# Side-chain substitutions in an antibody Fv modelled against archaeal Gar1

The starting design is an antibody Fv of 223 residues with no reliably predicted position on its target, the archaeal H/ACA RNA-protein complex protein Gar1. All structures and binding effects described here come from computation, and none from experiment.

Target: MQFLGNVQEVTVDGKLVVRATFTPKPRDRVWDNRKKLIGYIVRIFGPVDSPYVTVEPTGDTSLLSVAGRQVYIDGVDDHGKTKGRGRGDNPLPGMQQRTSSQGL

Starting design: VH: EVQLVESGGGLVQPGKSLKLSCEASGFILSEYKLHWVRQAPGRGLESVAYIIGLYGRTKYADAVKGRFTVSRDNAKNLLFLQMNILKSEDTAMYYCARLGNDTAYWGQGTMVTVSS VL: DIQMTQSPSSLPASLGDRVTINCQASQDTSAPWNWYQQKPGKAPKLLIYYDDNLEDGVPSRFSGSGSGRDSSFTISSLESEDIGSYYCQQFYDGMVTFGPGTKLEIK

Modelled complex:
């Protein structure tokens, strides 16, 4: 999983706004750090190098508790990139410590 | 325990109105997206509407848009479906549901029959 | 809007048969596929979520799969308690969307 960003806010129509660390694709699945499905990418807008994305949440996502939550995209990366090296021999513990490095 | 209980179904004539209620327990309605789903006798499941968020944003299926209105009373944890200008094709069992990615909560439904 | 097809619409089968039900969406939503069972006079019951995960208490003879626009649901050995209707499901544009259903009958 690749770190997308934190949920900044919930819009009046119930979408999640994330300031993204990379550009995802529309309809990418969005997960929390426990592999719970949060929703899907709907729109991408704003600055080219740090876009905003909107996420359509699933019916199991609490709209009051989701703000600030770290969210992720299902992605393929290089073999053993950050999961087991000096950046994170332990990518699981690094998830809270290394959110900026996409330590999943 | 999460529970949903529908009420207010019955027999009505075409062109009349009916209001359904759904009582939720075990969770706070305004924290989740809530759905109305219907099923005509011998037919499949059809989404009717949802309501979401603290301010109650709604969306409707095309077949009911402009005739049906979802509302809620957050203090009483009640969800409503106001059905106006009822047609024979609105005859169905109506379910209130909270649907998630690894769980689903359904009421037992309330039957609405629209007949002359 | 998304259109969903589900086949077969009616499925008579014998006890012990392997049965398979298929769904297809009109477009690839990348959304997970869920499967519901509905007994006559009862609310729908979630069986399969996230393409291939069994809900708690669901027998291991049930299985599912999902890939792109397609999903498949299988009962490996049909039992009498499996009669009912089966629906595939996805979320699309915030709305819950169901396939048209399959009525499973024991011969």
């Amino acid at each position: 999983m690749q770190f997308l960003g934190n949920v900044q806010e919930v819009t009046v129509d119930g979408k999640l706004v994330v300031r993204a660390t990379f550009t995802p694709k529309p309809r990418d699945r969005v997960w929390d750090n426990r592999k719970k499905l949060i929703g899907y990418i709907v729109r991408i807008f704003g600055p080219v190098d740090s876009p905003y994305v909107t996420v359509e949440p699933t019916g199991d996502t609490s709209l009051l508790s989701v703000a600030g939550r770290q969210v992720y995209i299902d992605g393929v990366d290089d073999h053993g990139k950050t999961k087991g090296r000096g950046r994170g021999d332990n990518p699981l513990p690094g998830m809270q410590q290394r959110t900026s490095s996409q330590g999943l | 325990e999460v529970q949903l209980v529908e009420s207010g179904g019955g027999l009505v004539q075409p062109g009349k109105s009916l209001k359904l209620s759904c009582e939720a327990s075990g969770f706070i309605l305004s924290e989740y997206k809530l759905h109305w789903v219907r099923q005509a006798p011998g037919r499949g499941l059809e989404s009717v509407a949802y309501i979401i968020g603290l301010y109650g944003r709604t969306k409707y299926a095309d077949a009911v848009k402009g005739r049906f209105t979802v509302s809620r009373d957050n203090a009483k944890n009640l969800l409503f479906l106001q059905m106006n200008i009822l047609k024979s094709e609105d005859t169905a069992m109506y379910y209130c549901a909270r649907l998630g990615n690894d769980t689903a909560y359904w009421g037992q439904g309330t039957m609405v029959t629209v007949s002359s | 809007d998304i259109q969903m097809t589900q086949s077969p619409s009616s499925l008579p089968a014998s006890l012990g048969d392997r049965v398979t039900i298929n769904c297809q969406a009109s477009q690839d939503t990348s959304a997970p596929w869920n499967w519901y069972q509905q007994k006559p006079g009862k609310a729908p019951k979630l069986l399969i979520y996230y393409d291939d995960n069994l809900e708690d208490g669901v027998p291991s003879r049930f299985s599912g799969s999902g890939s792109g626009r397609d999903s498949s649901f299988t009962i490996s050995s049909l039992e009498s308690e499996d009669i009912g209707s089966y629906y595939c499901q996805q979320f699309y544009d915030g709305m819950v969307t169901f396939g048209p259903g399959t009525k499973l009958e024991i011969k």

Numbering is sequential along each chain rather than by an antibody scheme. H: and L: mark the binder's heavy and light chains, and unprefixed residues belong to the target. Each design derives from, and is compared with, the best so far, called the template.

## H:Y55T

The H:Y55T variant should bind the target far more tightly than the starting design, and it becomes the template. The Fv now has a defined pose, in which this CDR-H2 threonine rests against V12 and hydrogen-bonds to its backbone. A short side chain bearing both a methyl and a hydroxyl plausibly fits where tyrosine is too long.

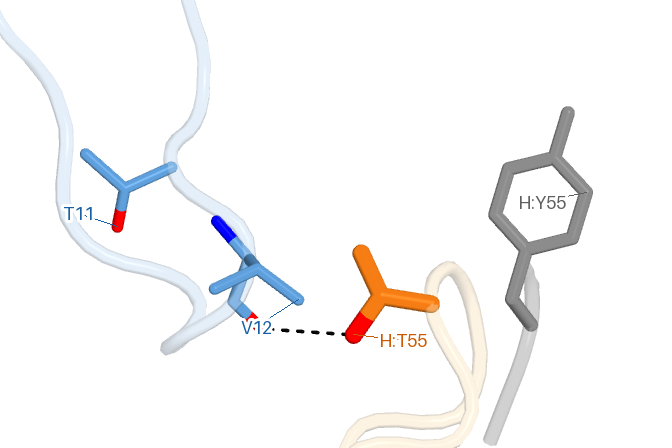
H:Y55T beside target T11 and V12, with the old binder overlaid on the new pose, the old side chain gray, the new one orange and target residues blue. These views use one predicted model apiece and draw its polar contacts as dashes; a bond that most other predictions lack is treated as absent in the text.

## H:L54E/L:Y49P

With the template as the baseline, H:L54E/L:Y49P sharply lowers predicted affinity, and the Fv can no longer be placed reliably. H:L54 in CDR-H2 lies against L63 and L64, a nonpolar patch ill suited to a carboxylate. L:Y49 has no persistent target contact, but proline could distort the framework there, so either substitution may be responsible.

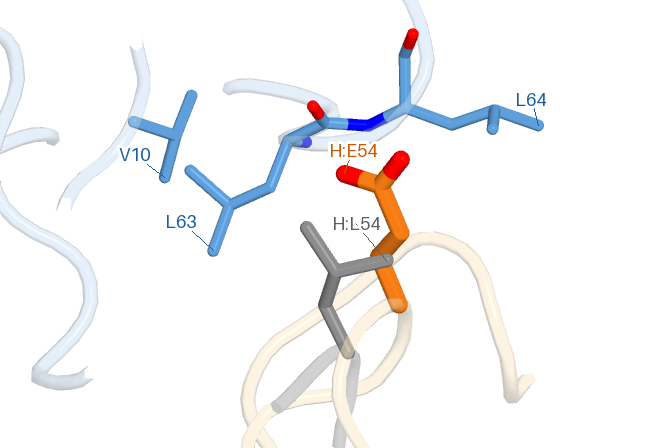
H:L54E near target V10, L63 and L64.

## L:D51Y

For L:D51Y, the prediction is much weaker binding. The CDR-L2 aspartate forms a salt bridge with R27, whereas tyrosine finds no lasting partner. As the pose shifts, L:D28 and L:S30 engage R27, but heavy-chain contacts with G59 and L37 disappear. The original charge pair may therefore help to orient the whole Fv.

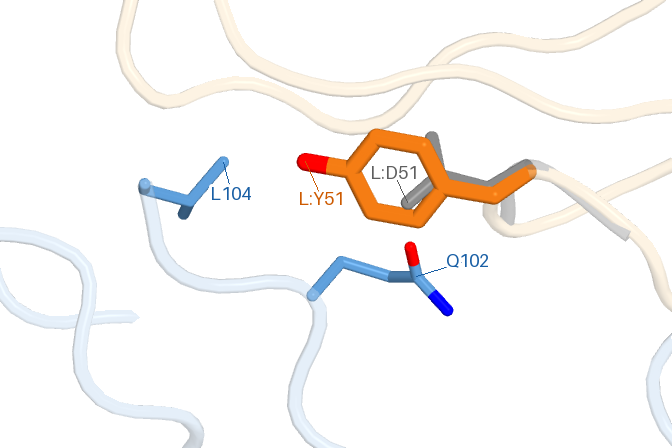
L:D51Y with target Q102 and L104, the old binder overlaid on the new pose.

## H:E31I/L:F91A

In the model, H:E31I/L:F91A renders the binder far less adherent to the target. Isoleucine in CDR-H1 keeps the main-chain hydrogen bond with L63 and the contact with L64, but loses the glutamate's hydrogen bond and packing with S62. H:T103 also loses a hydrogen bond to D60. In CDR-L3, L:F91 has no consistent target contact and alanine only grazes Y40, though removing the ring might separately unsettle the Fv.

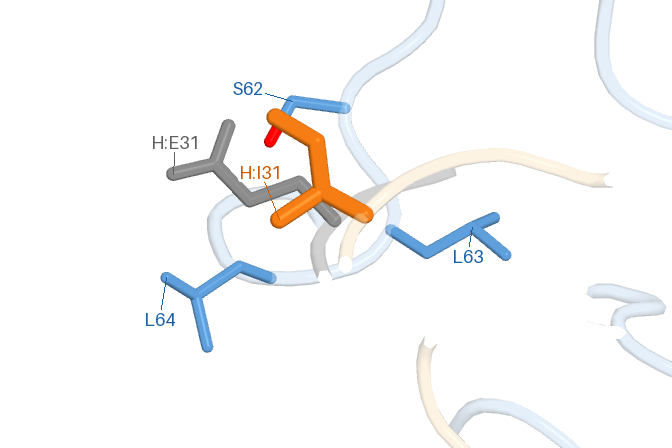
H:E31I beside target S62, L63 and L64.

## H:D102E

The model suggests that H:D102E leaves affinity about where it was, so the template stands. The CDR-H3 aspartate lies against L37 and T58, close to the like-charged D60. Glutamate gives up that packing and keeps the unfavorable charge. Positions H:101 to H:103 gain backbone hydrogen bonds to D60, while H:R98 loses its links to G59 and D60, an exchange that apparently evens out.

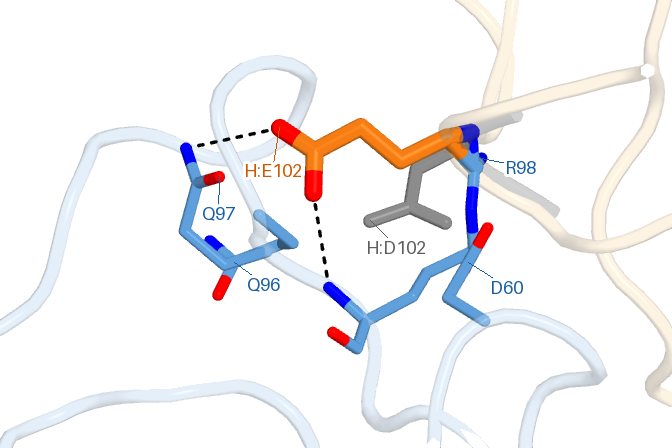
H:D102E with target D60, Q96, Q97 and R98, the old binder overlaid on the new pose.

## H:D102Y/H:Y105W

The H:D102Y/H:Y105W variant should bind more tightly than the template, which it replaces. H:Y102 removes the like charge beside D60, packs against K36, L37 and D60, and hydrogen-bonds to the L37 backbone. The backbone of H:101 to H:103 again bonds to D60, while the salt bridge from H:K33 to E56 is lost. H:Y105, also in CDR-H3, only brushes D60, and tryptophan makes no regular contact. H:Y102 is thus the likelier contributor, although the pair is not separated.

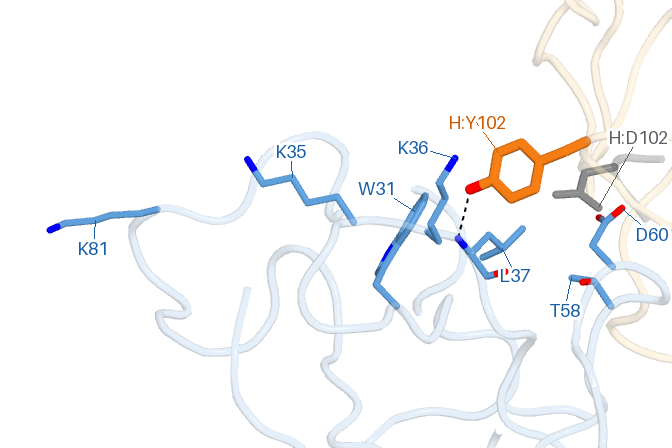
H:D102Y among target W31, K36, L37, T58 and D60.

## H:Y102S/L:S30M

Relative to the template, H:Y102S/L:S30M lowers computed affinity. Serine retains the backbone hydrogen bond to D60 but loses all of the tyrosine's packing and its bond to L37. In CDR-L1, methionine adds packing on P26 and R27, while L:Y50 loses a hydrogen bond to the R27 backbone. The added nonpolar contact seems insufficient to cover these losses.

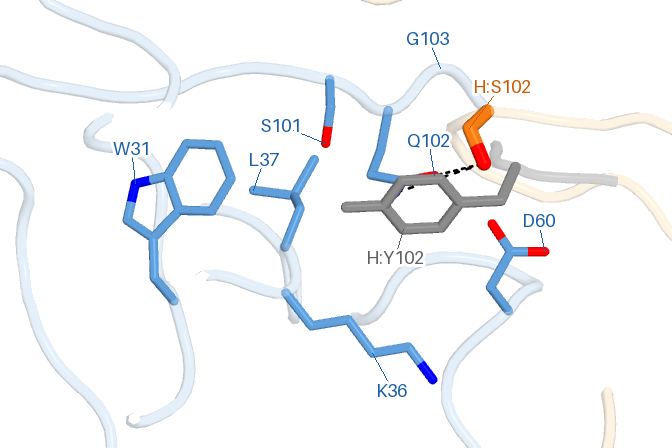
H:Y102S near target W31, K36, L37 and D60.

## L:S30N

Predicted binding is essentially unchanged by L:S30N, which is not retained. The serine's backbone hydrogen bond to R27 gives way to an asparagine bond to the R27 main chain and a backbone bond to R29. Heavy-chain contacts are both gained and lost as the pose adjusts. Either small polar residue appears adequate here.

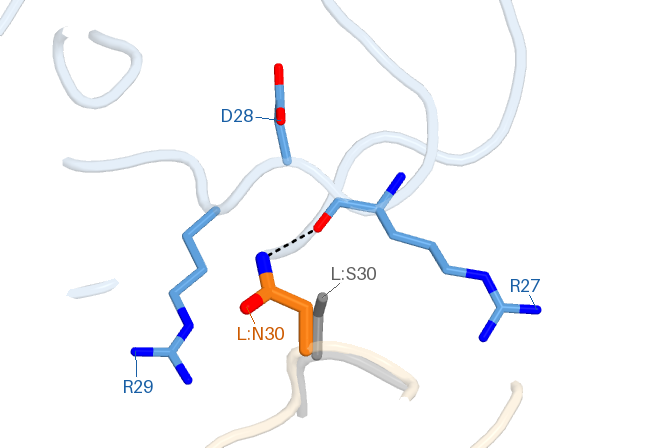
L:S30N beside target R27, D28 and R29, the old binder overlaid on the new pose.

## H:Y102F/L:T29K

H:Y102F/L:T29K is expected to make the binder hold the target less firmly. Phenylalanine packs on L37 and T58 but, lacking a hydroxyl, cannot bond to the L37 backbone, and the backbone bonds from H:101 to H:103 to D60 also vanish. Neither residue at L:29 in CDR-L1 engages the target consistently. A ring alone may therefore be insufficient at H:102, although an indirect effect of the lysine remains possible.

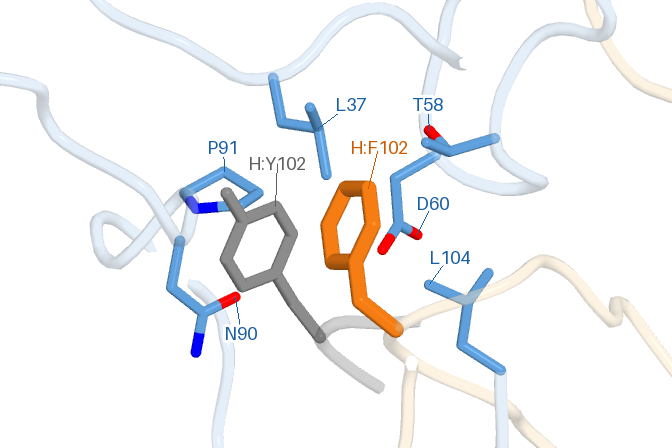
H:Y102F near target L37, T58 and D60, the old binder overlaid on the new pose.

## H:L54M/H:G100N

The model suggests that H:L54M/H:G100N leaves affinity far lower than before, with no dependable pose. In the template, H:L54 rests on L63, and H:G100 in CDR-H3 skims G59 and D60. Methionine preserves nonpolar character but changes shape, while asparagine may crowd the loop or disfavor a conformation open to glycine. Their effects cannot be told apart.

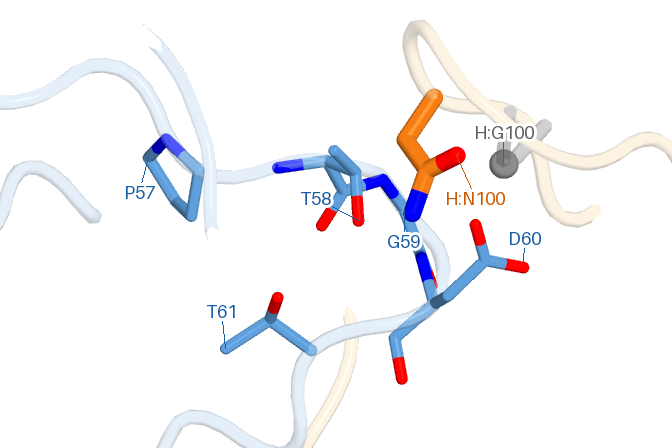
H:G100N near target T58, G59 and D60, the variant overlaid on the earlier design's pose.

## H:I52G/H:L99D

The H:I52G/H:L99D variant should bind much less tightly than the template, and its placement is again uncertain. Glycine removes the CDR-H2 side chain that covers D13 and G14. H:L99 in CDR-H3 shares a main-chain hydrogen bond with G59, so aspartate there would bring negative charge toward the neighboring D60. Both lost packing and repulsion are plausible causes.

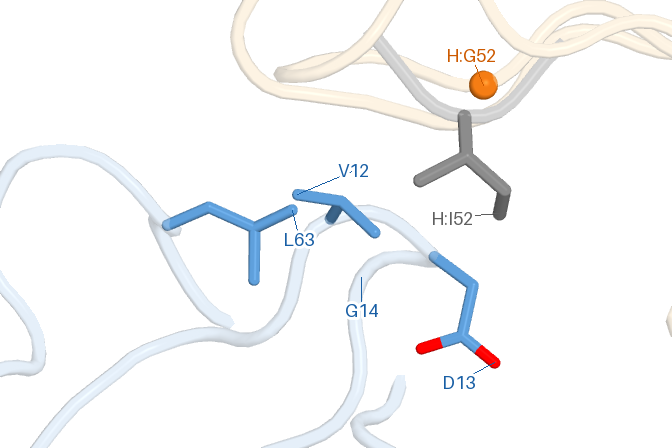
H:I52G near target V12, D13, G14 and L63.

## H:N101D/H:Y102D

Against the template, H:N101D/H:Y102D greatly lowers modelled affinity. H:D101 hydrogen-bonds to T58 but gives up the asparagine's contacts with L37 and D60. H:D102 still touches L37 and bonds to the D60 backbone, yet no longer reaches K36. H:T103 loses its hydrogen bonds to D60, although H:R98 gains a salt bridge there. Two carboxylates beside an acidic target residue are probably unfavorable despite the new bonds.

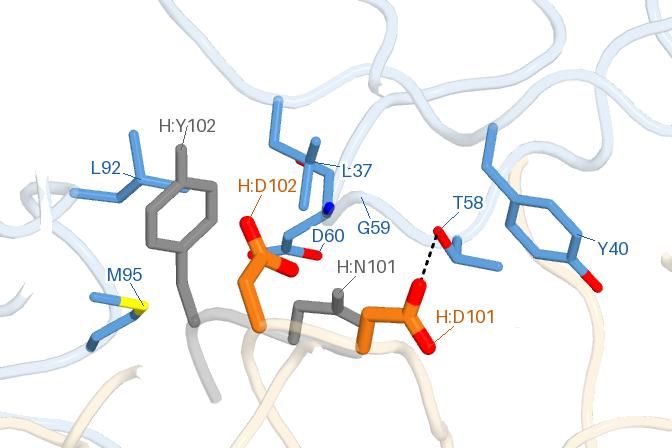
H:N101D/H:Y102D near target L37, T58, G59 and D60, the old binder overlaid on the new pose.

## H:L54I/H:L99I

The computed result for H:L54I/H:L99I is markedly weakened binding. H:I54 contacts L64 instead of L63, and H:I99 only grazes G59, without the leucine's main-chain hydrogen bond. Branching next to the backbone may hinder the fit at either site, but these modest contact changes do not fully explain so large a decline.

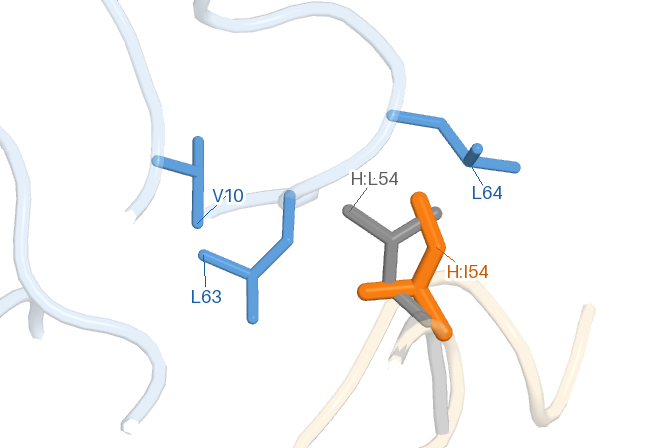
H:L54I beside target V10, L63 and L64.

## H:R57G

H:R57G is predicted to render the binder no more or less adherent, and the template is kept. The CDR-H2 arginine packs on V12 and forms a salt bridge with D13, whereas glycine scarcely reaches V12. H:K33 regains its salt bridge with E56, which may compensate, although that bridge also returns in several poorer designs. The pairing with D13 appears dispensable.

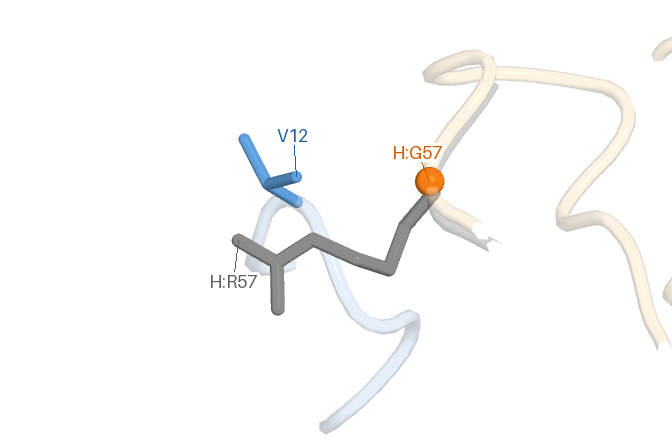
H:R57G beside target V12, the old binder overlaid on the new pose.

## H:I52V/H:Y102D

The model suggests that H:I52V/H:Y102D leaves affinity lower than before. Valine maintains the packing on D13 and G14. Aspartate returns to its earlier place against L37 and T58, with its charge near D60, and the backbone bonds from H:101 to H:103 to D60 are lost. The contacts implicate the reversion at H:102 more than the smaller residue at H:52.

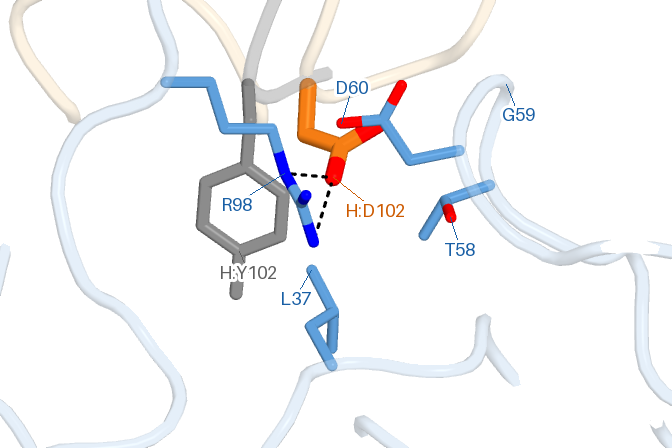
H:Y102D near target L37, T58, G59 and D60, the old binder overlaid on the new pose.

## H:T103S/L:P32L

The H:T103S/L:P32L variant should bind more tightly than the template and takes its place. In CDR-L1, proline contacts only Y40, whereas leucine spans Y40 and R27. In CDR-H3, serine keeps the backbone bond to D60 but not the threonine's side-chain bond. The shifted pose brings L:A31 onto Y40 and H:L54 onto L64, and restores the bond from H:R98 to G59, at the cost of bonds from L:S30 and L:Y50 to R27. Broader packing may explain the gain, but neither substitution is tested alone.

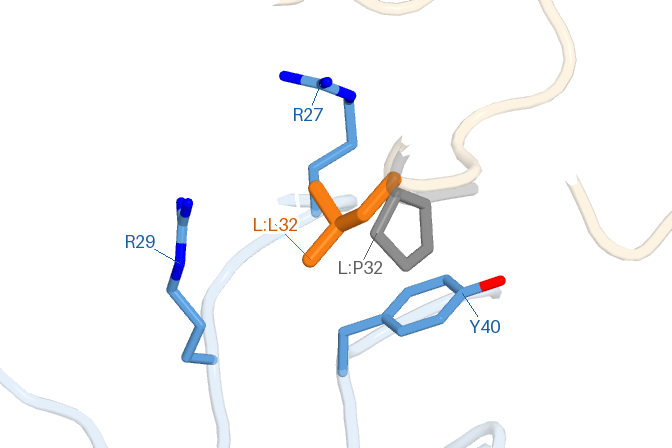
L:P32L among target R27, R29 and Y40, the old binder overlaid on the new pose.

## The resulting design

This last design is the best overall and carries H:Y55T, H:D102Y, H:T103S, H:Y105W and L:P32L. It is predicted to bind far more strongly than the starting design, through a confidently modelled interface.

Final design: VH: EVQLVESGGGLVQPGKSLKLSCEASGFILSEYKLHWVRQAPGRGLESVAYIIGLTGRTKYADAVKGRFTVSRDNAKNLLFLQMNILKSEDTAMYYCARLGNYSAWWGQGTMVTVSS VL: DIQMTQSPSSLPASLGDRVTINCQASQDTSALWNWYQQKPGKAPKLLIYYDDNLEDGVPSRFSGSGSGRDSSFTISSLESEDIGSYYCQQFYDGMVTFGPGTKLEIK

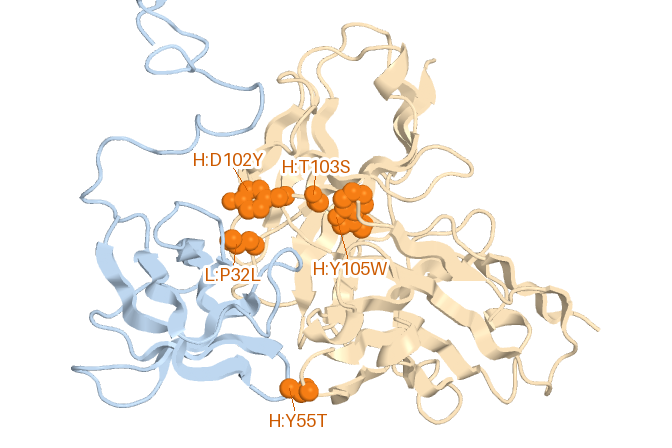
The whole final complex, with the target pale blue, the binder pale orange and the side chains that differ from the start as orange spheres.

## What the predictions favor against Gar1

In the heavy chain, the predictions favor a small hydroxyl-bearing threonine at H:55 against V12, leucine at H:54 against V10, L63 and L64, and a branched nonpolar residue at H:52 over D13 and G14. They also favor retaining H:E31 beside S62. CDR-H3 follows G59 and D60 largely through backbone hydrogen bonds, and does best with H:L99, H:G100, a neutral H:N101 and tyrosine at H:102, which offers both a ring and a hydroxyl to the K36 and L37 surface.

The light chain meets a basic and aromatic surface. L:D51, L:D52 and L:D56 pair with R27, R29 and R87 respectively, though only the first is tested. L:Y50 and the nonpolar L:L32 cover Y40 and nearby residues. There is latitude at H:57 and for a small polar residue at L:30.

The changes to avoid are acidic residues in CDR-H3 near D60, loss of the L:D51 carboxylate, a return to tyrosine at H:55, and replacement of H:L54 even by similar residues. The evidence is firmest for H:55 and L:51, where single substitutions have large predicted effects; the other preferences rest mainly on paired substitutions and modelled contacts.